A binder for this site on KdsC, the bacterial 3-deoxy-D-manno-octulosonate 8-phosphate phosphatase, faces a mixed surface. Aromatic and aliphatic side chains lie among charged groups and exposed loop backbone, so the problem is to cover the greasy parts without stripping water from polar atoms and leaving them unpaired.

The target sequence: MAKHSTDLPSNSGLSNASKVQLLLLDCDGVLTDGGVTWTENGIEQKTFHIRDGLGIKLWQRAGFQVGIVTGRSSQVVKWRATELSIDFVKQGIGDKVAAVSELITSCNLDWESVAYIGDDLPDLPVIRRVGFGVAVADACLEVQEASDFTTQLPGGKGAVRETVEVLLRSRGWWKNLIEQYQGNGIA

The starting minibinder, 87 residues long: RTENDRRRDAIAELLAQFRQALRDGDPEKAKITGVRTKILAIQIVETLSEEGREEVAGAHFEAFAALNNGDIRAIALMERNLDLAAQ

Structure prediction before any mutation:
């Protein structure tokens, strides 16, 4: 069977990937699988994927920035962000477009330089504005349809790492960034 | 005067601000000036990569790591890398 569908210029979304300098992430359903876990003592738990962590560090090693933009507020998110040296953390956000607009102004960036990974309807206004909108594999239909790229991996299972690989490969930088893992420092 | 010359001038001003932020013990200002420095440096790097000078493009990762860590050595590393890129 031939390829099913490409209704517009086939690589325009991938061309936009090569312009990204700021990667913005929803937390629940993107860094996590979307589960909301409470203990009987009111302690919130979140599970993050280890490969997303290395993906984020590789993105930062290339000189690019990463931020979290989430409607919820969580101490667990603060600890993960500190562990990974996340550049920007915006929690308790009701208007994600306004928060992102303020952030990109502070960095002297435009919307074309931004990628946003989302999974659900609150992400939709931002995904429609950024240069590279990304849906995780288990994102709702509306987010997938609005995005330039949909990951094969679901939220909390490596979707962020997968996105970073696409971004770095689109610039031709992936091979250089992983050089240290190919035995050059061991030999 | 090229666009990369304007970028280099802006980087010099940002590095002065980064140095002052470190002296003042102001980590948030050091972070944002470091971010703006990296954004401009990457724009220069990409111009050089399009011209086939990719070995110059790869030299910035050490300087970026120093910027990320709030390390004063970032200034000398960035200045060295930008001087090499201008050749």
């Amino acid at each position: 069977m031939a390829k099913h569908s490409t209704d517009l210029p086939s690589n325009s979304g991938l061309s936009n990937a090569s312009k990204v300098q700021l990667l913005l992430l929803d937390c629940d359903g993107v860094l996590t699988d979307g589960g909301v876990t409470w203990t009987e003592n009111g302690i919130e738990q979140k599970t993050f994927h280890i490969r997303d962590g290395l993906g984020i560090k590789l993105w930062q090693r290339a000189g690019f920035q990463v931020g979290i933009v989430t409607g919820r507020s969580s101490q667990v998110v603060k600890w993960r962000a500190t562990e990974l040296s996340i550049d920007f953390v915006k929690q308790g956000i009701g208007d994600k477009v306004a928060a992102v607009s303020e952030l990109i102004t502070s960095c002297n960036l435009d919307w074309e330089s931004v990628a946003y990974i989302g999974d659900d309807l609150p992400d939709l206004p931002v995904i429609r504005r950024v240069g590279f909108g990304v849906a995780v594999a288990d994102a709702c239909l509306e987010v997938q349809e609005a995005s330039d790229f949909t990951t094969q991996l679901p939220g909390g299972k490596g979707a962020v790492r997968e996105t970073v690989e696409v971004l770095l490969r689109s610039r031709g930088w992936w091979k250089n960034l992983i050089e240290q893992y190919q035995g050059n420092g061991i030999a | 005067r090229t666009e990369n010359d304007r970028r280099r001038d802006a980087i010099a001003e940002l590095l002065a601000q980064f140095r002052q932020a470190l002296r003042d013990g102001d980590p948030e200002k050091a972070k944002i000036t470091g971010v703006r420095t990296k954004i401009l440096a990457i724009q220069i790097v990409e111009t050089l990569s399009e011209e086939g000078r990719e070995e110059v493009a790869g030299a910035h990762f050490e300087a970026f790591a120093a910027l990320n860590n709030g390390d004063i050595r970032a200034i000398a590393l960035m200045e060295r890398n930008l001087d090499l890129a201008a050749q």

Every structure and every change in binding described here is computed rather than measured. The binder meets the target with its second and third helices. Each candidate is made from the best design so far, the incumbent, and compared with it.

The first candidate carries I39->F in helix 2, where the isoleucine rests against the target's C107 and L109. Computed binding goes down. The phenylalanine keeps L109 but trades C107 for Q21, suggesting that a flat ring fits this spot less well than a branched chain.

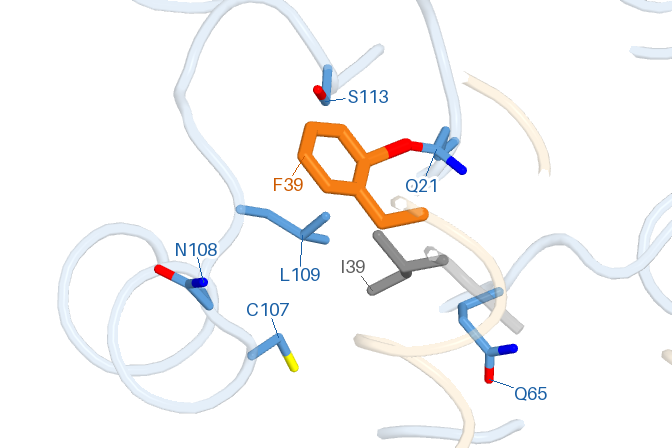
I39->F near target Q21, C107 and L109, with the old side chain in gray, the new one in orange and target residues in blue. Dashes in these pictures mark polar contacts in a single prediction; a bond that most other predictions lack is treated as absent in the text.

Farther along helix 2, E46->N replaces a glutamate that forms a salt bridge with the target's R171. Predicted binding is about the same, and the start remains the incumbent. The asparagine hydrogen-bonds to R171, which may make up for the missing charge pair. Nearby, binder I42 loses touch with target G63.

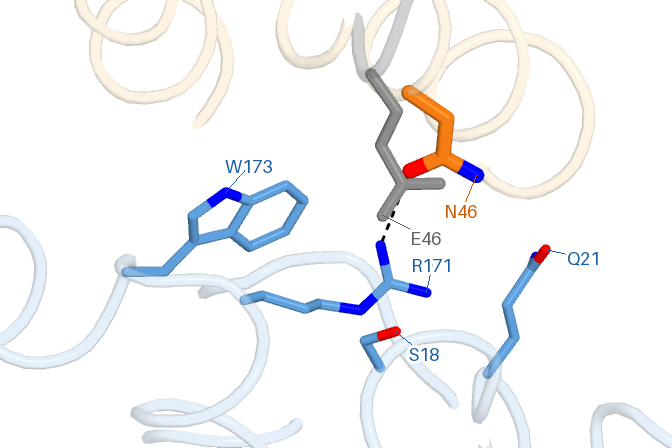
E46->N with the target's S18, Q21, R171 and W173.

I32->S + F61->Q alters both helices. I32 in helix 2 only grazes target F88 and S106, while F61 in helix 3 nestles against A62, W173, N176 and L177. This candidate is predicted to bind far more weakly, and it cannot be placed reliably on the target. Losing the well-packed aromatic ring is the likelier cause, but neither swap is tested alone.

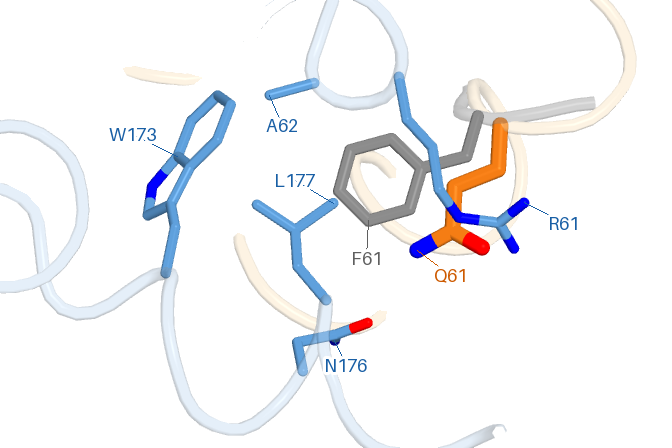
F61->Q near target A62, W173, N176 and L177, with the variant laid onto the earlier design's pose.

E46->R reverses the charge on the binder's side of the salt bridge to target R171. Computed binding falls. The new arginine lies close to R171, so repulsion probably takes the place of attraction, a cost the neutral asparagine does not pay.

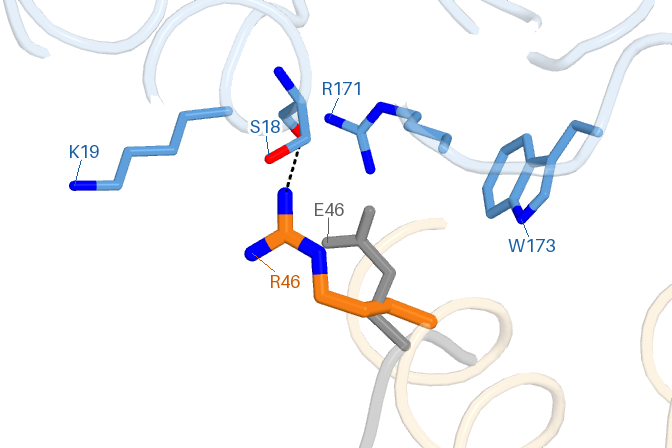
E46->R beside the target's S18, K19, R171 and W173.

Next comes I42->Y, at a helix 2 isoleucine that lies against target G63, F64 and W173. The result is a large drop in predicted binding. Of those partners the tyrosine retains only F64; its long, rigid side chain seems unable to settle where isoleucine sits.

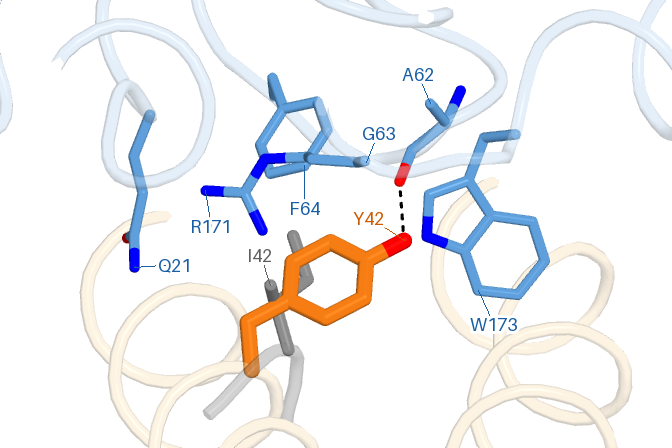
I42->Y among target residues including G63, F64 and W173.

K31->A trims a helix 2 lysine that hydrogen-bonds to the backbone of target D87, in a loop. Computed binding goes down sharply, and no dependable bound arrangement emerges. Alanine's methyl group can neither reach that far nor donate a hydrogen bond, so the swap plausibly removes an anchor for this end of the helix.

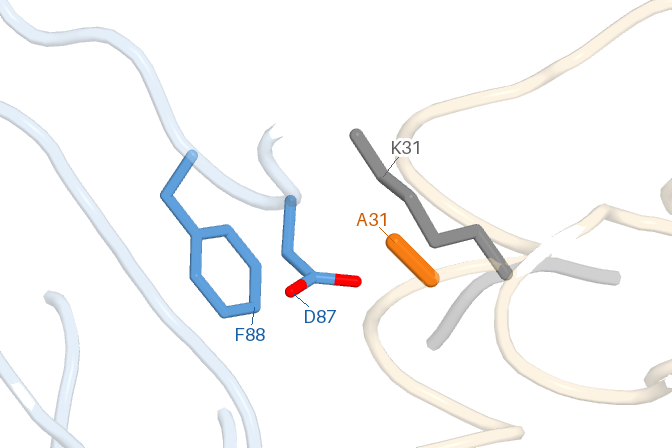
K31->A next to the target's D87 and F88.

E46->D shortens the acid paired with target R171 by one methylene. The candidate is predicted to bind more tightly and becomes the incumbent, carrying D46 forward. Aspartate keeps the salt bridge, so the contacts alone do not explain the gain. Perhaps the shorter chain gives up less freedom on pairing, while supplying the charge that the similarly sized asparagine lacks.

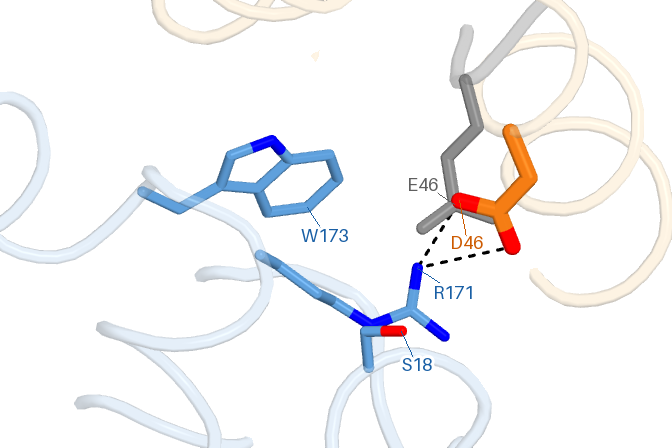
E46->D with target S18, R171 and W173.

In helix 3, E54->S replaces a glutamate that just brushes the target's N176. Computed binding holds roughly level, and the swap is not kept. Serine is equally marginal in its contact with N176, although binder A57 now leans on that residue. Position 54 appears too peripheral to matter much.

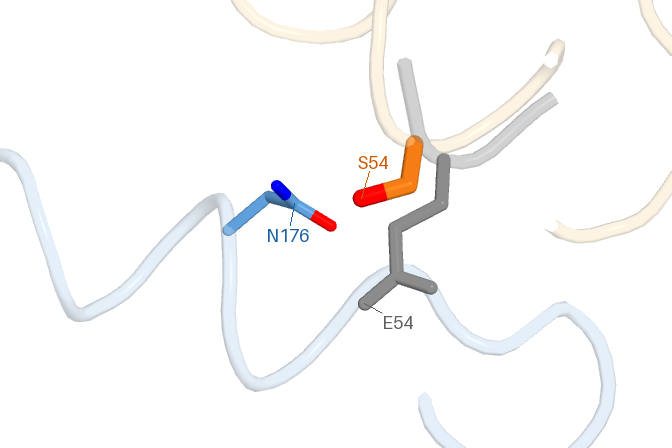
E54->S alongside the target's N176.

K31->R + V35->I changes residues a turn apart on helix 2. In the incumbent, K31 only skims target I86 and D87, and V35 rests on Q65. Computed binding goes up, and both swaps pass into the new incumbent. R31 hydrogen-bonds to the D87 backbone, as lysine does in the starting design, while I35 reaches D87 and F88 as well as Q65. A longer donor and an extra carbon for packing could each help, and their shares cannot be separated.

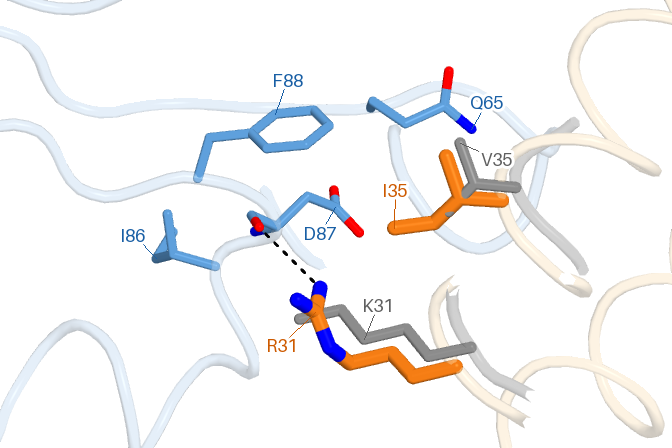
K31->R + V35->I with target Q65, I86, D87 and F88.

I39->M puts an unbranched chain where the isoleucine now contacts target Q65 and L109. The candidate is predicted to bind much more weakly. Methionine keeps Q65 and reaches F88 and C107, but leaves L109. Being hydrophobic is apparently not enough here, and a flexible chain may be a poor substitute for isoleucine's compact shape.

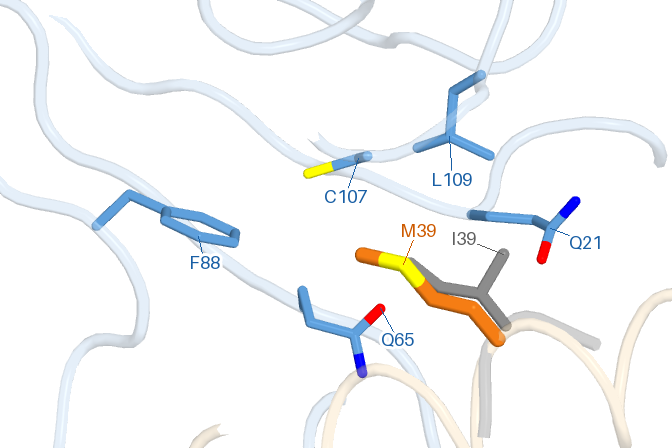
I39->M amid the target's Q21, Q65, F88, C107 and L109.

With I42->Q, an amide replaces the hydrocarbon that, in this incumbent, sits against target Q21, F64 and W173. Predicted binding falls steeply. Glutamine holds on to Q21 and F64 but, like tyrosine, loses W173, suggesting that this aromatic patch prefers a compact nonpolar partner. Binder H60 gains a hydrogen bond to the backbone of target A62 and packs against W173, without rescuing the candidate.

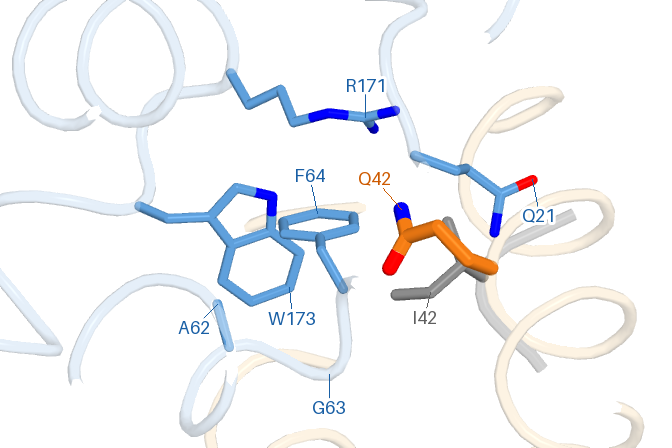
I42->Q near target residues including Q21, F64 and W173.

V45->W enlarges another helix 2 residue, a valine in contact with the target's W173. Computed binding goes down by a wide margin. The binder has no trustworthy placement, so there are no new contacts to interpret, but an indole may simply be too big for the space beside W173.

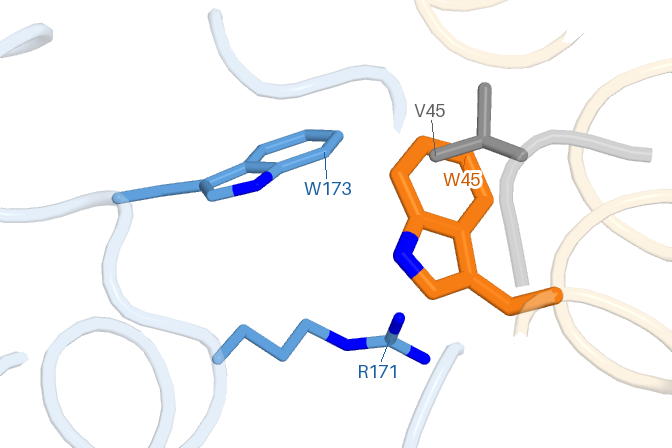
V45->W by target R171 and W173, with the variant superimposed on the earlier design's pose.

On helix 3, F64->V shrinks the binder's own F64, whose ring lies over target A62 and G63. This candidate is predicted to bind more tightly and takes over as incumbent. Valine contacts target R61 and G63, while binder H60 gains a hydrogen bond to the A62 backbone and packing against W173. The smaller side chain may let helix 3 settle better against the target. The same H60 contacts appear with I42->Q, however, so they do not guarantee a gain.

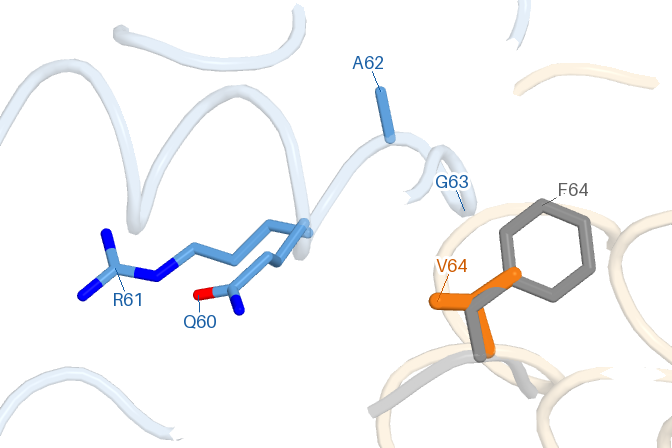
The binder's F64->V with target Q60, R61, A62 and G63.

E54->N removes the charge from the helix 3 glutamate, which now lightly touches target G172 and N176. Predicted binding is essentially unchanged, and the incumbent stays. Asparagine makes only glancing contact with G172 and W173, which, as with serine, fits a position at the rim of the interface.

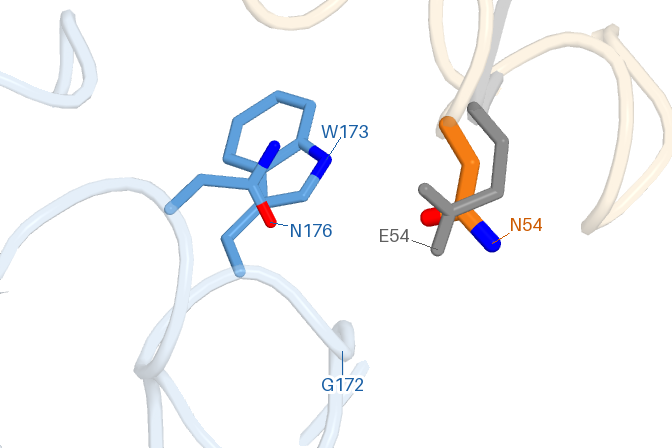
E54->N beside the target's G172, W173 and N176.

I39->Y replaces an isoleucine that now packs against target Q65, C107 and L109 and makes a backbone hydrogen bond to Q21. Computed binding drops heavily. Tyrosine retains only the L109 contact. Together with phenylalanine and methionine, it points to a space that suits isoleucine's shape and accommodates longer side chains poorly.

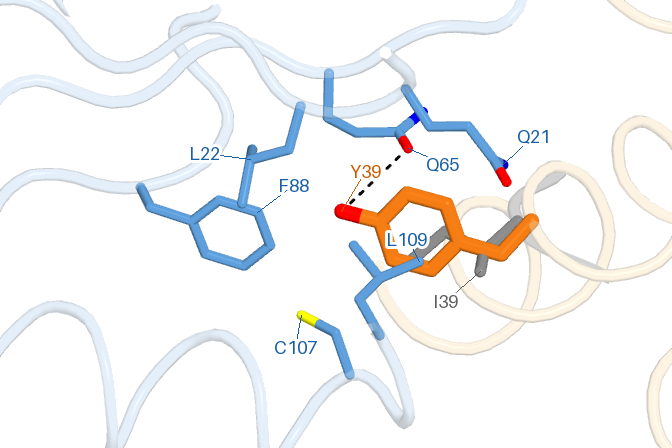
I39->Y among target residues including Q21, Q65, C107 and L109.

The best design overall combines K31->R + V35->I + E46->D + F64->V. It is predicted to bind far more tightly than the start, and its interface is modelled with confidence.

Its sequence: RTENDRRRDAIAELLAQFRQALRDGDPEKARITGIRTKILAIQIVDTLSEEGREEVAGAHFEAVAALNNGDIRAIALMERNLDLAAQ

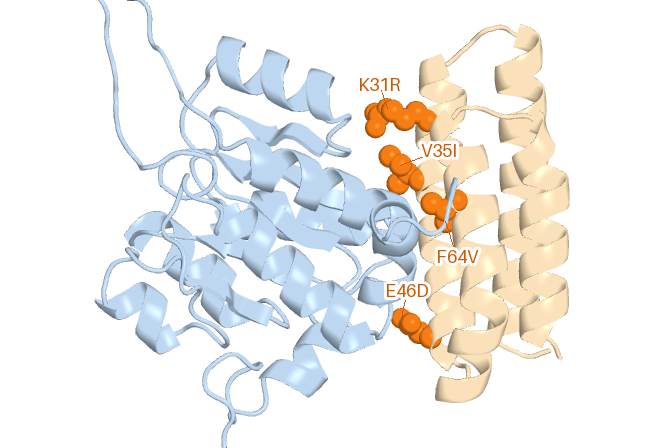
The whole final complex, with the target in pale blue, the binder in pale orange and the side chains that differ from the start as orange spheres.

The predictions favor a binder with a closely fitted nonpolar center. On helix 2 that means compact, branched side chains: I39 against target Q65, C107 and L109, I42 against target Q21, F64 and W173, and V45 against W173. On helix 3, the favored design keeps the aromatic F61 on target A62, W173, N176 and L177, though that residue is only changed as part of a pair, and it has valine rather than phenylalanine at position 64.

Around that center, the predictions favor polar groups with matching partners: a short acid at 46 for target R171, and a long hydrogen-bond donor at 31 for the D87 backbone, best seen as arginine together with isoleucine at 35. Binder Q43, H60 and N68 also hydrogen-bond to the target's backbone, at N108, A62 and Q60 respectively, but are never varied. Position 54 tolerates the small polar residues tried. The choices to avoid, by these predictions, are aromatics or methionine at 39, tyrosine or glutamine at 42, tryptophan at 45, a positive charge at 46, alanine at 31, and serine at 32 combined with glutamine at 61.